# Designing a minibinder for a universal stress protein

The starting design is a 94-residue minibinder that lays a strand and a helix against its target, a nucleotide-binding universal stress UspA family protein from Armatimonas.

Target sequence: MKLEPLFRIAYTKILVPVDCTPTSLNVVLQAARLMVPLTGAQMTLLAHVPPTEGTSPEMDTIRQARWKHAEQALDVARKSLRDYGYYVRTRIQVAEDASQALHAEVLENHYDLTVIGSHFGHREEPCAPSEADKLLQGFPVPVVVVDSRGK

Starting design: GRKVFTIWLYIDGQEIRIMSNSRRQVLAVLRLFLQLLRLRLERRPRAKGRFSASDRRVIVRLRAPPDEAEEFRREAREILEEAGYPGIEVVFRD

This is the structural model for those sequences.
């Protein structure tokens, strides 16, 4: 039986996009299970919030509500990881295009692995495989896609 | 467009895809998953039912650019076959 030390092959900085749906919690939990605790690994939970234009009080209220919803989703996801041995960070990103923002985030912050749900960037059904290929063209790190349907 | 290498792993009805434009990176993630699974079995982790259920059979599908497909399949098969996991059965499907 042959084993290699995990720290020689370890991915140490993992990015996991989160939205405000129950399927995001399932994605977070599956990512944690797949990466079975690598002591010292960082897992960054990233929420995407679309921009809101305008300066009216009504638009300010909408911006605050969206931000608070993202904070709540991140808090639920972070708490679901309480019993795992990861260093968990959270980030909120304002962007019109979630996939383009994800690409920029990976380049700027030197993540070495990204885990996404099969519904990433789409409404209620999983990406077709050809759509996932297009989304990930030129992506600088490996992507693990997990079934986000809650199984 | 750019090349994409994909490995599908099916464990107890769950689909996991590993994707990259680099053949080396996809295979490295595959090796990581196999090493983590092996360590879980050897350490006998029982925390909260993770990997404790029916993950004894792994069905594998592969996809690669046509001019690299045969070599990619050979490399992935070698990794999976050399792993030799007690209690885990690996089945390739096309």
């Amino acid at each position: 039986m042959k084993l290699e030390p995990l720290f020689r092959i370890a991915y140490t900085k993992i990015l996991v996009p989160v939205d405000c749906t129950p399927t995001s919690l399932n994605v977070v939990l599956q990512a944690a299970r797949l990466m079975v605790p690598l002591t010292g690994a960082q897992m960054t939970l990233l929420a995407h919030v679309p921009p809101t234009e305008g300066t009216s009080p009504e638009m300010d209220t909408i911006r605050q509500a969206r931000w608070k919803h993202a904070e709540q989703a991140l808090d639920v996801a972070r708490k679901s990881l309480r019993d795992y041995g990861y260093y968990v960070r959270t980030r909120i990103q304002v962007a019109e295009d979630a996939s383009q923002a994800l690409h920029a985030e990976v380049l700027e912050n030197h993540y070495d692995l990204t885990v996404i749900g099969s519904h990433f960037g789409h409404r209620e059904e999983p990406c077709a495989p050809s759509e996932a290929d297009k989304l990930l063209q030129g992506f600088p790190v490996p992507v693990v896609v997990v079934d986000s349907r809650g199984k | 467009g750019r090349k994409v290498f994909t490995i599908w792993l099916y464990i107890d009805g769950q689909e996991i895809r590993i994707m990259s434009n680099s053949r080396r990176q996809v295979l490295a993630v595959l090796r990581l998953f196999l090493q983590l699974l092996r360590l879980r079995l050897e350490r006998r982790p029982r925390a909260k039912g993770r990997f404790s259920a029916s993950d004894r059979r792994v069905i594998v599908r592969l996809r690669a650019p046509p001019d690299e497909a045969e070599e990619f399949r050979r490399e992935a098969r070698e990794i999976l076959e050399e792993a030799g996991y007690p209690g885990i059965e690996v089945v390739f499907r096309d």

The binder's second strand pairs with a target strand, with backbone hydrogen bonds from binder E15, R17 and M19 to target D147, V145 and V143, respectively. Alongside it, the binder's first helix covers a largely hydrophobic surface that includes target Y11, L34, P142 and V144.

All structures and binding outcomes here are computed, not measured. Each round makes its changes on the parent, the best design so far, and is compared with it.

## The first helix and the N-terminal loop

Round 1. Is binding better after changing R to S at position 2 and A to S at position 28?

Prediction: Yes, it is better. On the binder's first helix, A28 only grazes target Y11, whereas serine hydrogen-bonds to it. In the N-terminal loop, binder R2 rests on target G138, and the shorter serine just brushes that area. The new hydrogen bond is a plausible source of the gain, but the changes arrive together, so neither can take the credit. Both are carried forward.

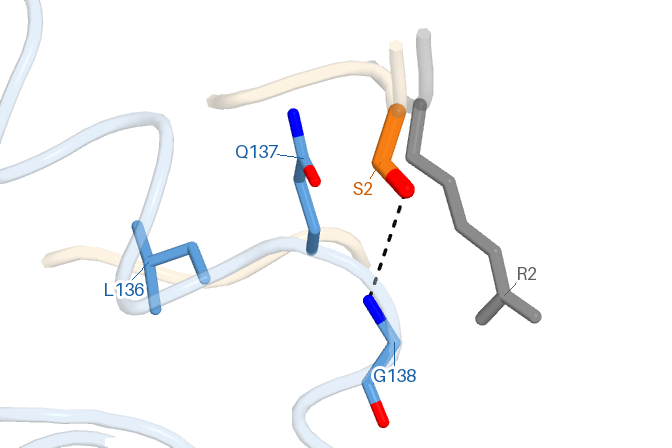
R to S at binder position 2 near target L136, Q137 and G138, with the old side chain gray, the new one orange and the target's residues blue. Dashes in these pictures mark polar contacts in a single prediction; the text counts only contacts that most of the models share.

Round 2. Does the binder gain or lose affinity with Q to L at position 25 and F to K at position 33?

Prediction: It loses affinity. Both positions lie on the first helix. Binder Q25 hydrogen-bonds to the backbone of target P140 and lies against P142; leaving only a hydrocarbon side chain there keeps the packing but removes the bond. Binder F33 covers target L34 and V144, while lysine keeps only L34 and brings a charge to a greasy surface. The bond from binder S28 to target Y11 also disappears. Either change could be responsible, and the parent stays.

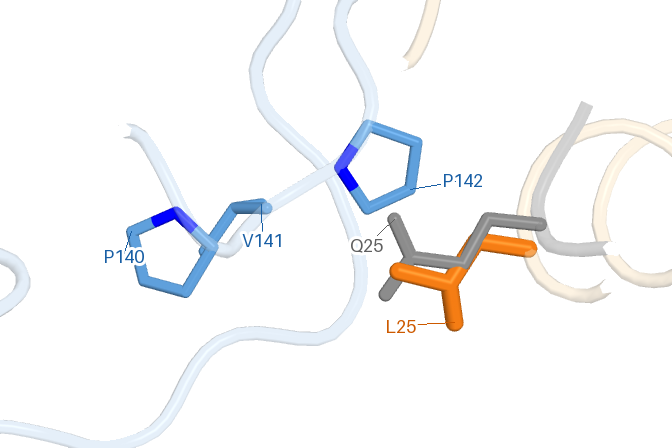
Q to L at binder position 25, beside target P140, V141 and P142.

Round 3. What happens to complex formation with R to A at position 31 and L to F at position 32?

Prediction: Complex formation is favoured. Binder R31 has no lasting contact, but alanine at this spot on the helix sits against target L6 and F7. Phenylalanine at 32 keeps leucine's contacts with target Y11 and M35 and gives up L38. Elsewhere, binder R40 bonds to the backbone of target L34, and I79 and E82 on the binder's second helix meet target L6 and L3. Removing a long charged side chain may let the target's hydrophobic N-terminal segment settle closer, and a flat ring may suit Y11 and M35. Both changes join the parent.

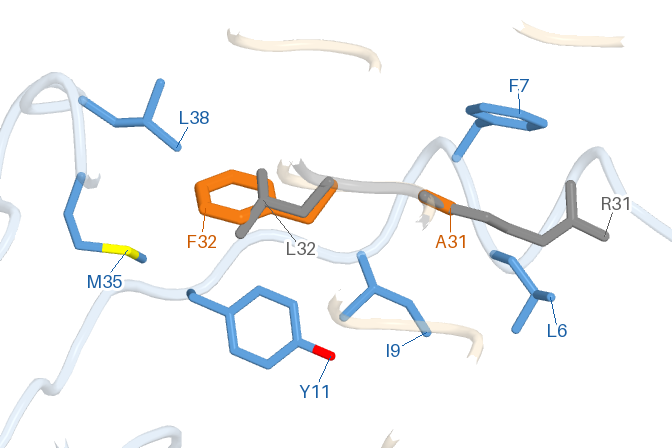
R to A at binder position 31 and L to F at 32, among target L6, F7, I9, Y11, M35 and L38.

## Where the paired strand meets a target helix

Round 4. Could M to L at position 19 and N to R at position 21 boost binding?

Prediction: No, binding likely stays level. From the second strand, binder M19 reaches A132 and L136 on a target helix. Leucine lies on target V143 and V145 instead and keeps the backbone bond to V143. In the following loop, arginine at 21 leans on target L136, which asparagine only skims. The binder's N-terminal loop gains contact with target D133, while its second helix loses contacts with L3 and L6. These trades may cancel out, and neither change is kept.

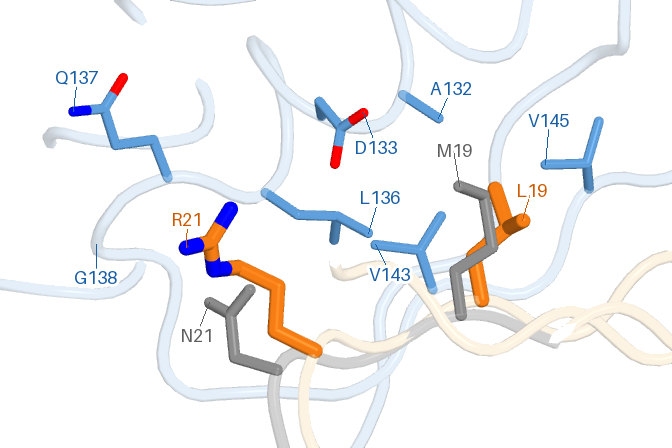
M to L at binder position 19 and N to R at 21, near target A132, D133, L136, V143 and V145.

Round 5. What is the call on M to L at position 19 with Q to R at position 35: keep, cut or indifferent?

Prediction: Indifferent; binding is flat. This time leucine holds target L136 and the V143 backbone bond, but not A132. On the first helix, binder Q35 hardly reaches target F7, whereas arginine hydrogen-bonds to the backbone of L6, F7 and I9. Binder R40, however, loses its bond to target L34, and I79 and E82 lose their contacts with L6 and L3. New bonds in one place need not improve the whole interface. The parent is unchanged.

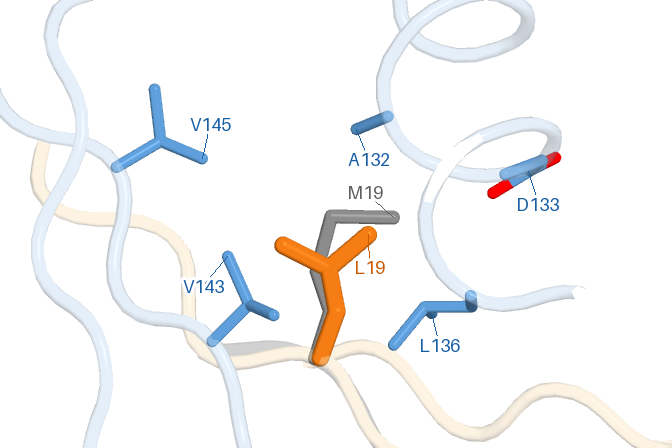
M to L at binder position 19, with target A132, D133, L136, V143 and V145.

Round 6. Do M to A at position 19 and L to V at position 36 make the binder stickier?

Prediction: No, it is less sticky. Alanine keeps the strand pairing and still touches target L136, but loses A132. On the first helix, binder L36 packs against target M35 and V36, while the shorter valine meets L34 instead. Binder V29 also loses target L113, and R40 loses its bond to the backbone of target R33. Shrinking both hydrophobic side chains probably leaves the interface less well filled. Both changes are dropped.

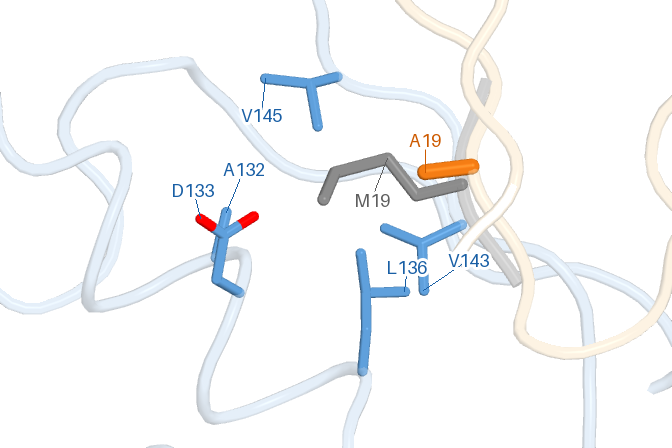
M to A at binder position 19, facing target A132, D133, L136, V143 and V145.

## The first helix around target Y11

Round 7. Does binding improve with R to E at position 24 and F to L at position 32?

Prediction: No, it gets worse. Position 24 makes only glancing contact with target M1 and L6, whichever charge it carries. Leucine at 32 leaves target Y11 and M35 for P37 and L38. Nearby, binder V29 loses its backbone hydrogen bond to target Y11 and its contact with L113. This suggests that the ring helps seat the helix, although the charge reversal may also contribute. The parent stays.

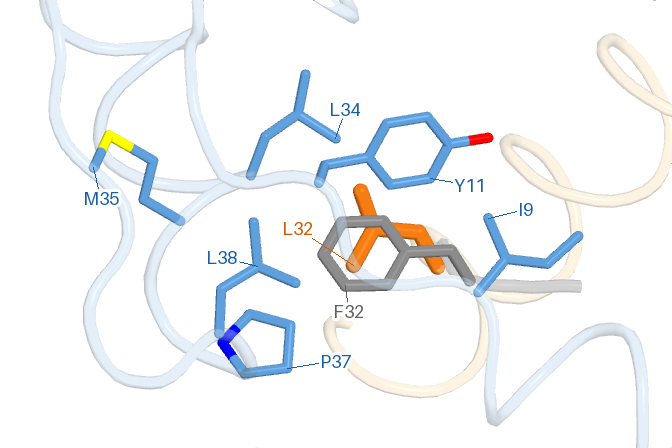
F to L at binder position 32, with target Y11, M35, P37 and L38.

Round 8. Is affinity gained or lost with I to V at position 16 and F to I at position 32?

Prediction: Affinity is lost. Binder position 16, on the second strand, touches the target only lightly with either residue. Isoleucine at 32 contacts target F7 and Y11 but misses M35. Again binder V29 loses its bond to target Y11 and its packing against L113, and R40 loses its bond to target R33. A branched aliphatic side chain seems a poor substitute for the ring, and neither change is kept.

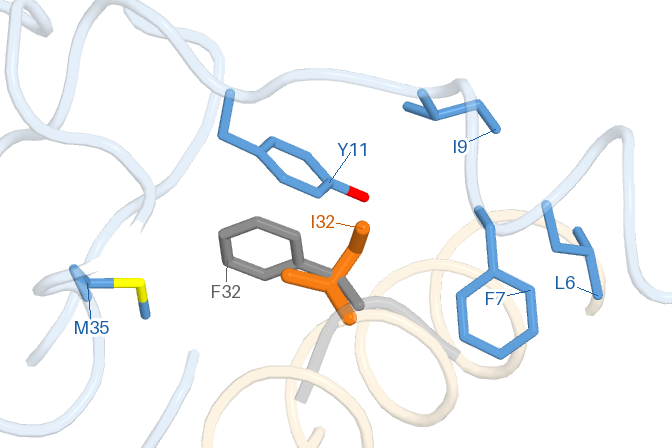
F to I at binder position 32, near target L6, F7, I9, Y11 and M35.

## The strand pairing at target V145

Round 9. How does complex formation respond to R to I at position 17 and Q to M at position 35?

Prediction: It is essentially unaffected. Like arginine, isoleucine at 17 bonds to target V145 through the backbone and rests against it. Methionine at binder position 35 is as loosely engaged with target F7 as glutamine is. Binder Q14 gains a hydrogen bond to target Q30, without an evident payoff. The parent is retained.

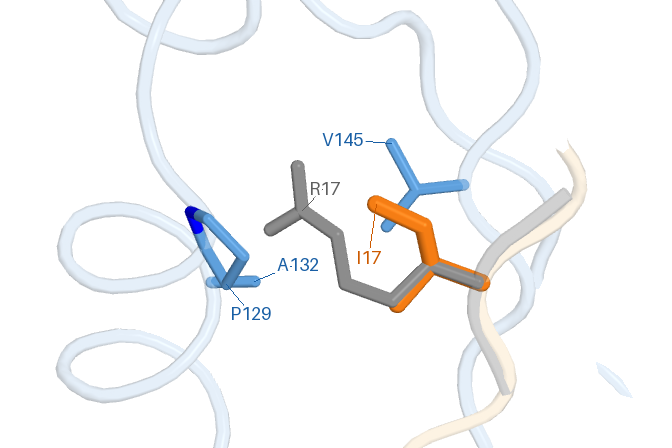
R to I at binder position 17, beside target P129, A132 and V145.

Round 10. Could R to A at position 17 and S to G at position 28 strengthen binding?

Prediction: No, binding is expected to stay about the same. Even alanine preserves the pairing and packing with target V145, so position 17 appears to work mainly through its backbone. Glycine at 28 has no hydroxyl, but its backbone bonds to target Y11 instead. The serine side chain therefore looks replaceable, at least in this combination. Neither change is adopted.

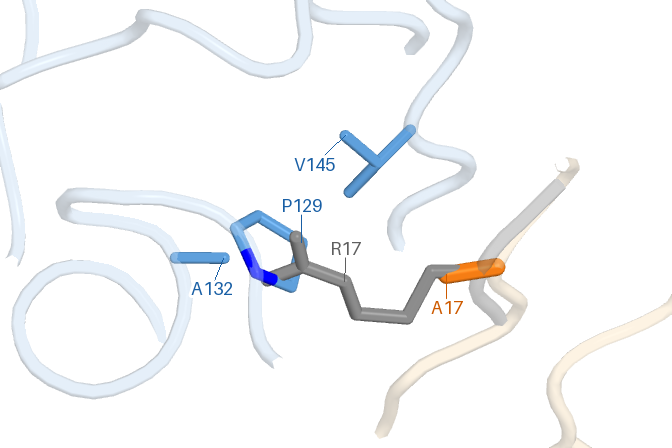
R to A at binder position 17, beside target P129, A132 and V145.

## Across the strand and helix

Round 11. Keep, cut or indifferent: N to F at position 21 and R to E at position 40?

Prediction: Cut; binding worsens. Phenylalanine in the binder's loop settles on target L136 and Q137, more contact than asparagine makes. But binder R40, on the first helix, hydrogen-bonds to the backbone of target R33 and L34, and glutamate holds no lasting contact. Backbone carbonyls at the end of a helix need a hydrogen-bond donor, which a carboxylate cannot supply. That loss probably outweighs the added packing.

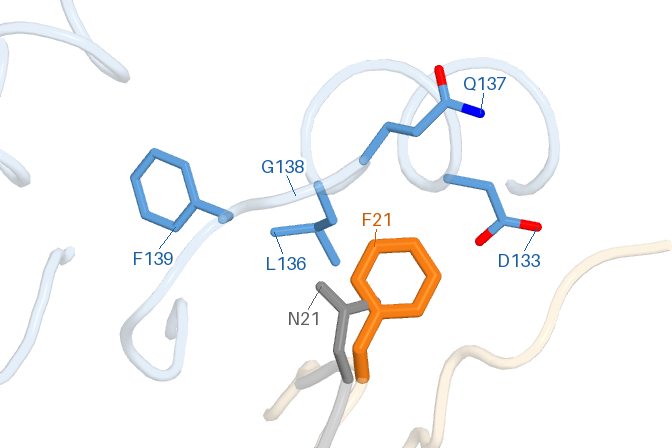
N to F at binder position 21, near target D133, L136, Q137, G138 and F139.

Round 12. Is the binder stickier with M to Y at position 19 and Q to F at position 35?

Prediction: No, it is less sticky. Tyrosine keeps the backbone bond and contacts target A132, D133 and V145, but leaves L136. Phenylalanine at 35 finds no stable partner. Binder V4, Q25 and V29 lose their links to target L136, P140 and L113, respectively. The bulky tyrosine may nudge the binder out of position, though it is not tried alone. Both changes are discarded.

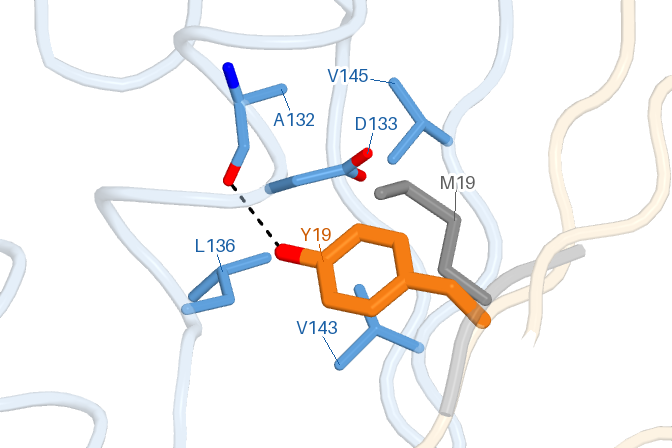
M to Y at binder position 19, among target A132, D133, L136, V143 and V145.

Round 13. Is binding better after S to F at position 20 and V to A at position 29?

Prediction: No, it is far worse. Binder V29, on the first helix, fits among target Y11, L113 and P142, and alanine retains only Y11. On the strand, binder S20 touches target P142, while phenylalanine spreads over P140, V141 and P142. Binder Q25 loses its hold on both prolines, and E15 comes close to the like charge of target D147. The likely picture is a hollow at 29 together with crowding at 20. The parent stays.

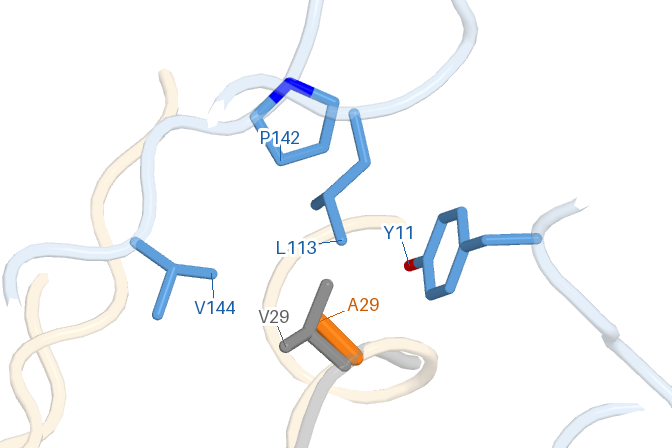
V to A at binder position 29, facing target Y11, L113, P142 and V144.

## Along the first helix and its neighbours

Round 14. Do R to Q at position 40 and R to I at position 44 raise or lower affinity?

Prediction: Neither; affinity is conserved. Glutamine keeps the hydrogen bonds to the backbone of target R33 and L34, while its packing moves from L34 to P37. In the next binder loop, isoleucine just grazes target V36, where R44 has no regular contact. Together with round 11, this suggests that position 40 needs a donor more than a positive charge. The changes are not carried forward.

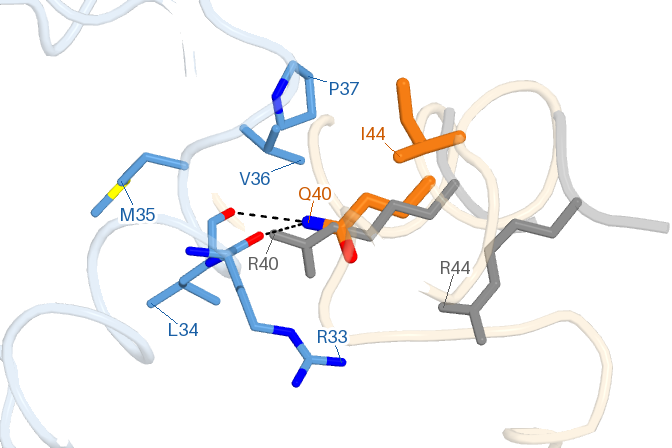
R to Q at binder position 40 and R to I at 44, along target R33, L34, M35, V36 and P37.

Round 15. What do F to Y at position 32 and E to D at position 82 do to complex formation?

Prediction: They leave it about the same. Tyrosine keeps a ring on target Y11 and trades M35 for A10. On the second helix, the shorter aspartate no longer reaches target L3, and binder I79 loses target L6. Either aromatic residue seems to serve at 32, and those outlying contacts appear dispensable. The parent is retained.

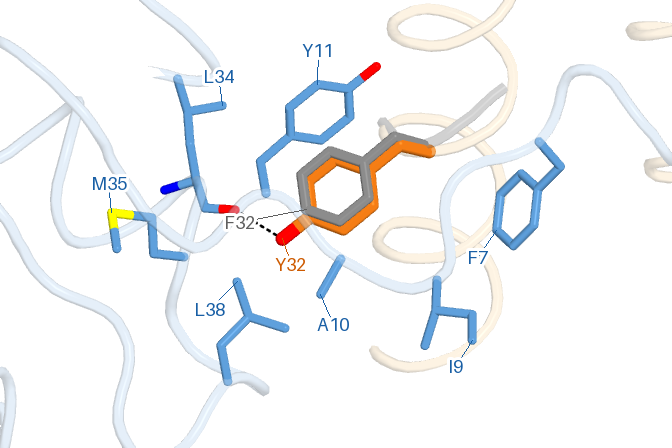
F to Y at binder position 32, near target F7, I9, A10, Y11 and M35.

Round 16. Could Q to A at position 25 and F to L at position 32 boost binding?

Prediction: No, they likely reduce it. Alanine still touches target P142 but cannot bond to the P140 backbone. Leucine keeps target Y11 but swaps M35 for P37 and L38. Binder V29 again loses its Y11 bond and L113 contact, and A31 parts from target L6. Both changes echo earlier losses, so the cost cannot be assigned to one. Neither is kept.

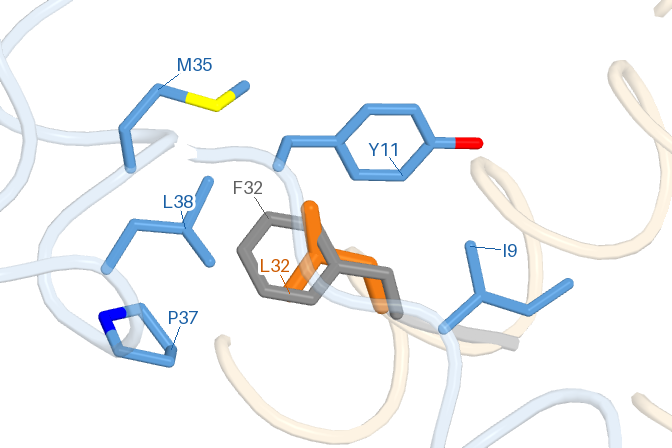
F to L at binder position 32, with target I9, Y11, M35, P37 and L38.

## What this target wants from a binder

The best design comes from round 3 and carries R to S at position 2, A to S at 28, R to A at 31 and L to F at 32. It is predicted to bind better than the start, and its interface is modelled with confidence.

Final design: GSKVFTIWLYIDGQEIRIMSNSRRQVLSVLAFFLQLLRLRLERRPRAKGRFSASDRRVIVRLRAPPDEAEEFRREAREILEEAGYPGIEVVFRD

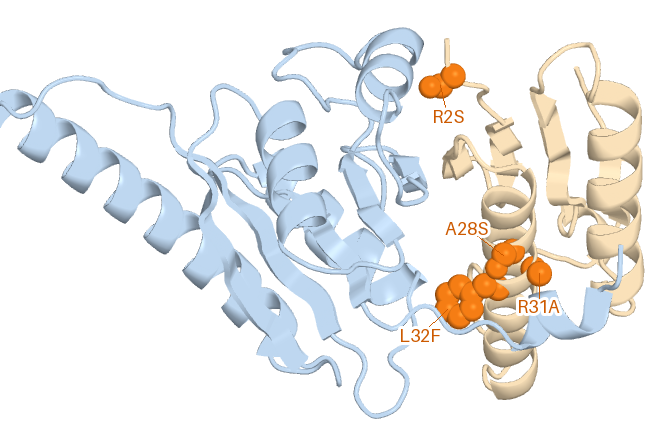
The final complex, with the target pale blue, the binder pale orange and the side chains that differ from the start as orange spheres.

Because the changes come in pairs, preferences at single positions are inferences. The predictions favor a binder strand paired with target V143 and V145. Binder position 17 tolerates varied side chains, while 19 does best with a medium-sized hydrophobic one, methionine or leucine.

On the first helix, they favor valine at 29 against target Y11, L113 and P142, and an aromatic ring at 32 against Y11. Small residues suit 28 and 31, and hydrophobic F33 and L36 cover the patch around target M35. Hydrogen-bond donors flank this core: glutamine at 25 for the target's P140 backbone, and arginine or glutamine at 40 for the backbone of target R33 and L34. Binder R63 also forms a salt bridge with target D133, though no round tests it.

The predictions argue against leucine or isoleucine at 32, alanine or tyrosine at 19, a shorter side chain at 36, lysine at 33, and losing the donor at 25 or 40. Above all, they argue against adding bulk at 20 while shrinking 29.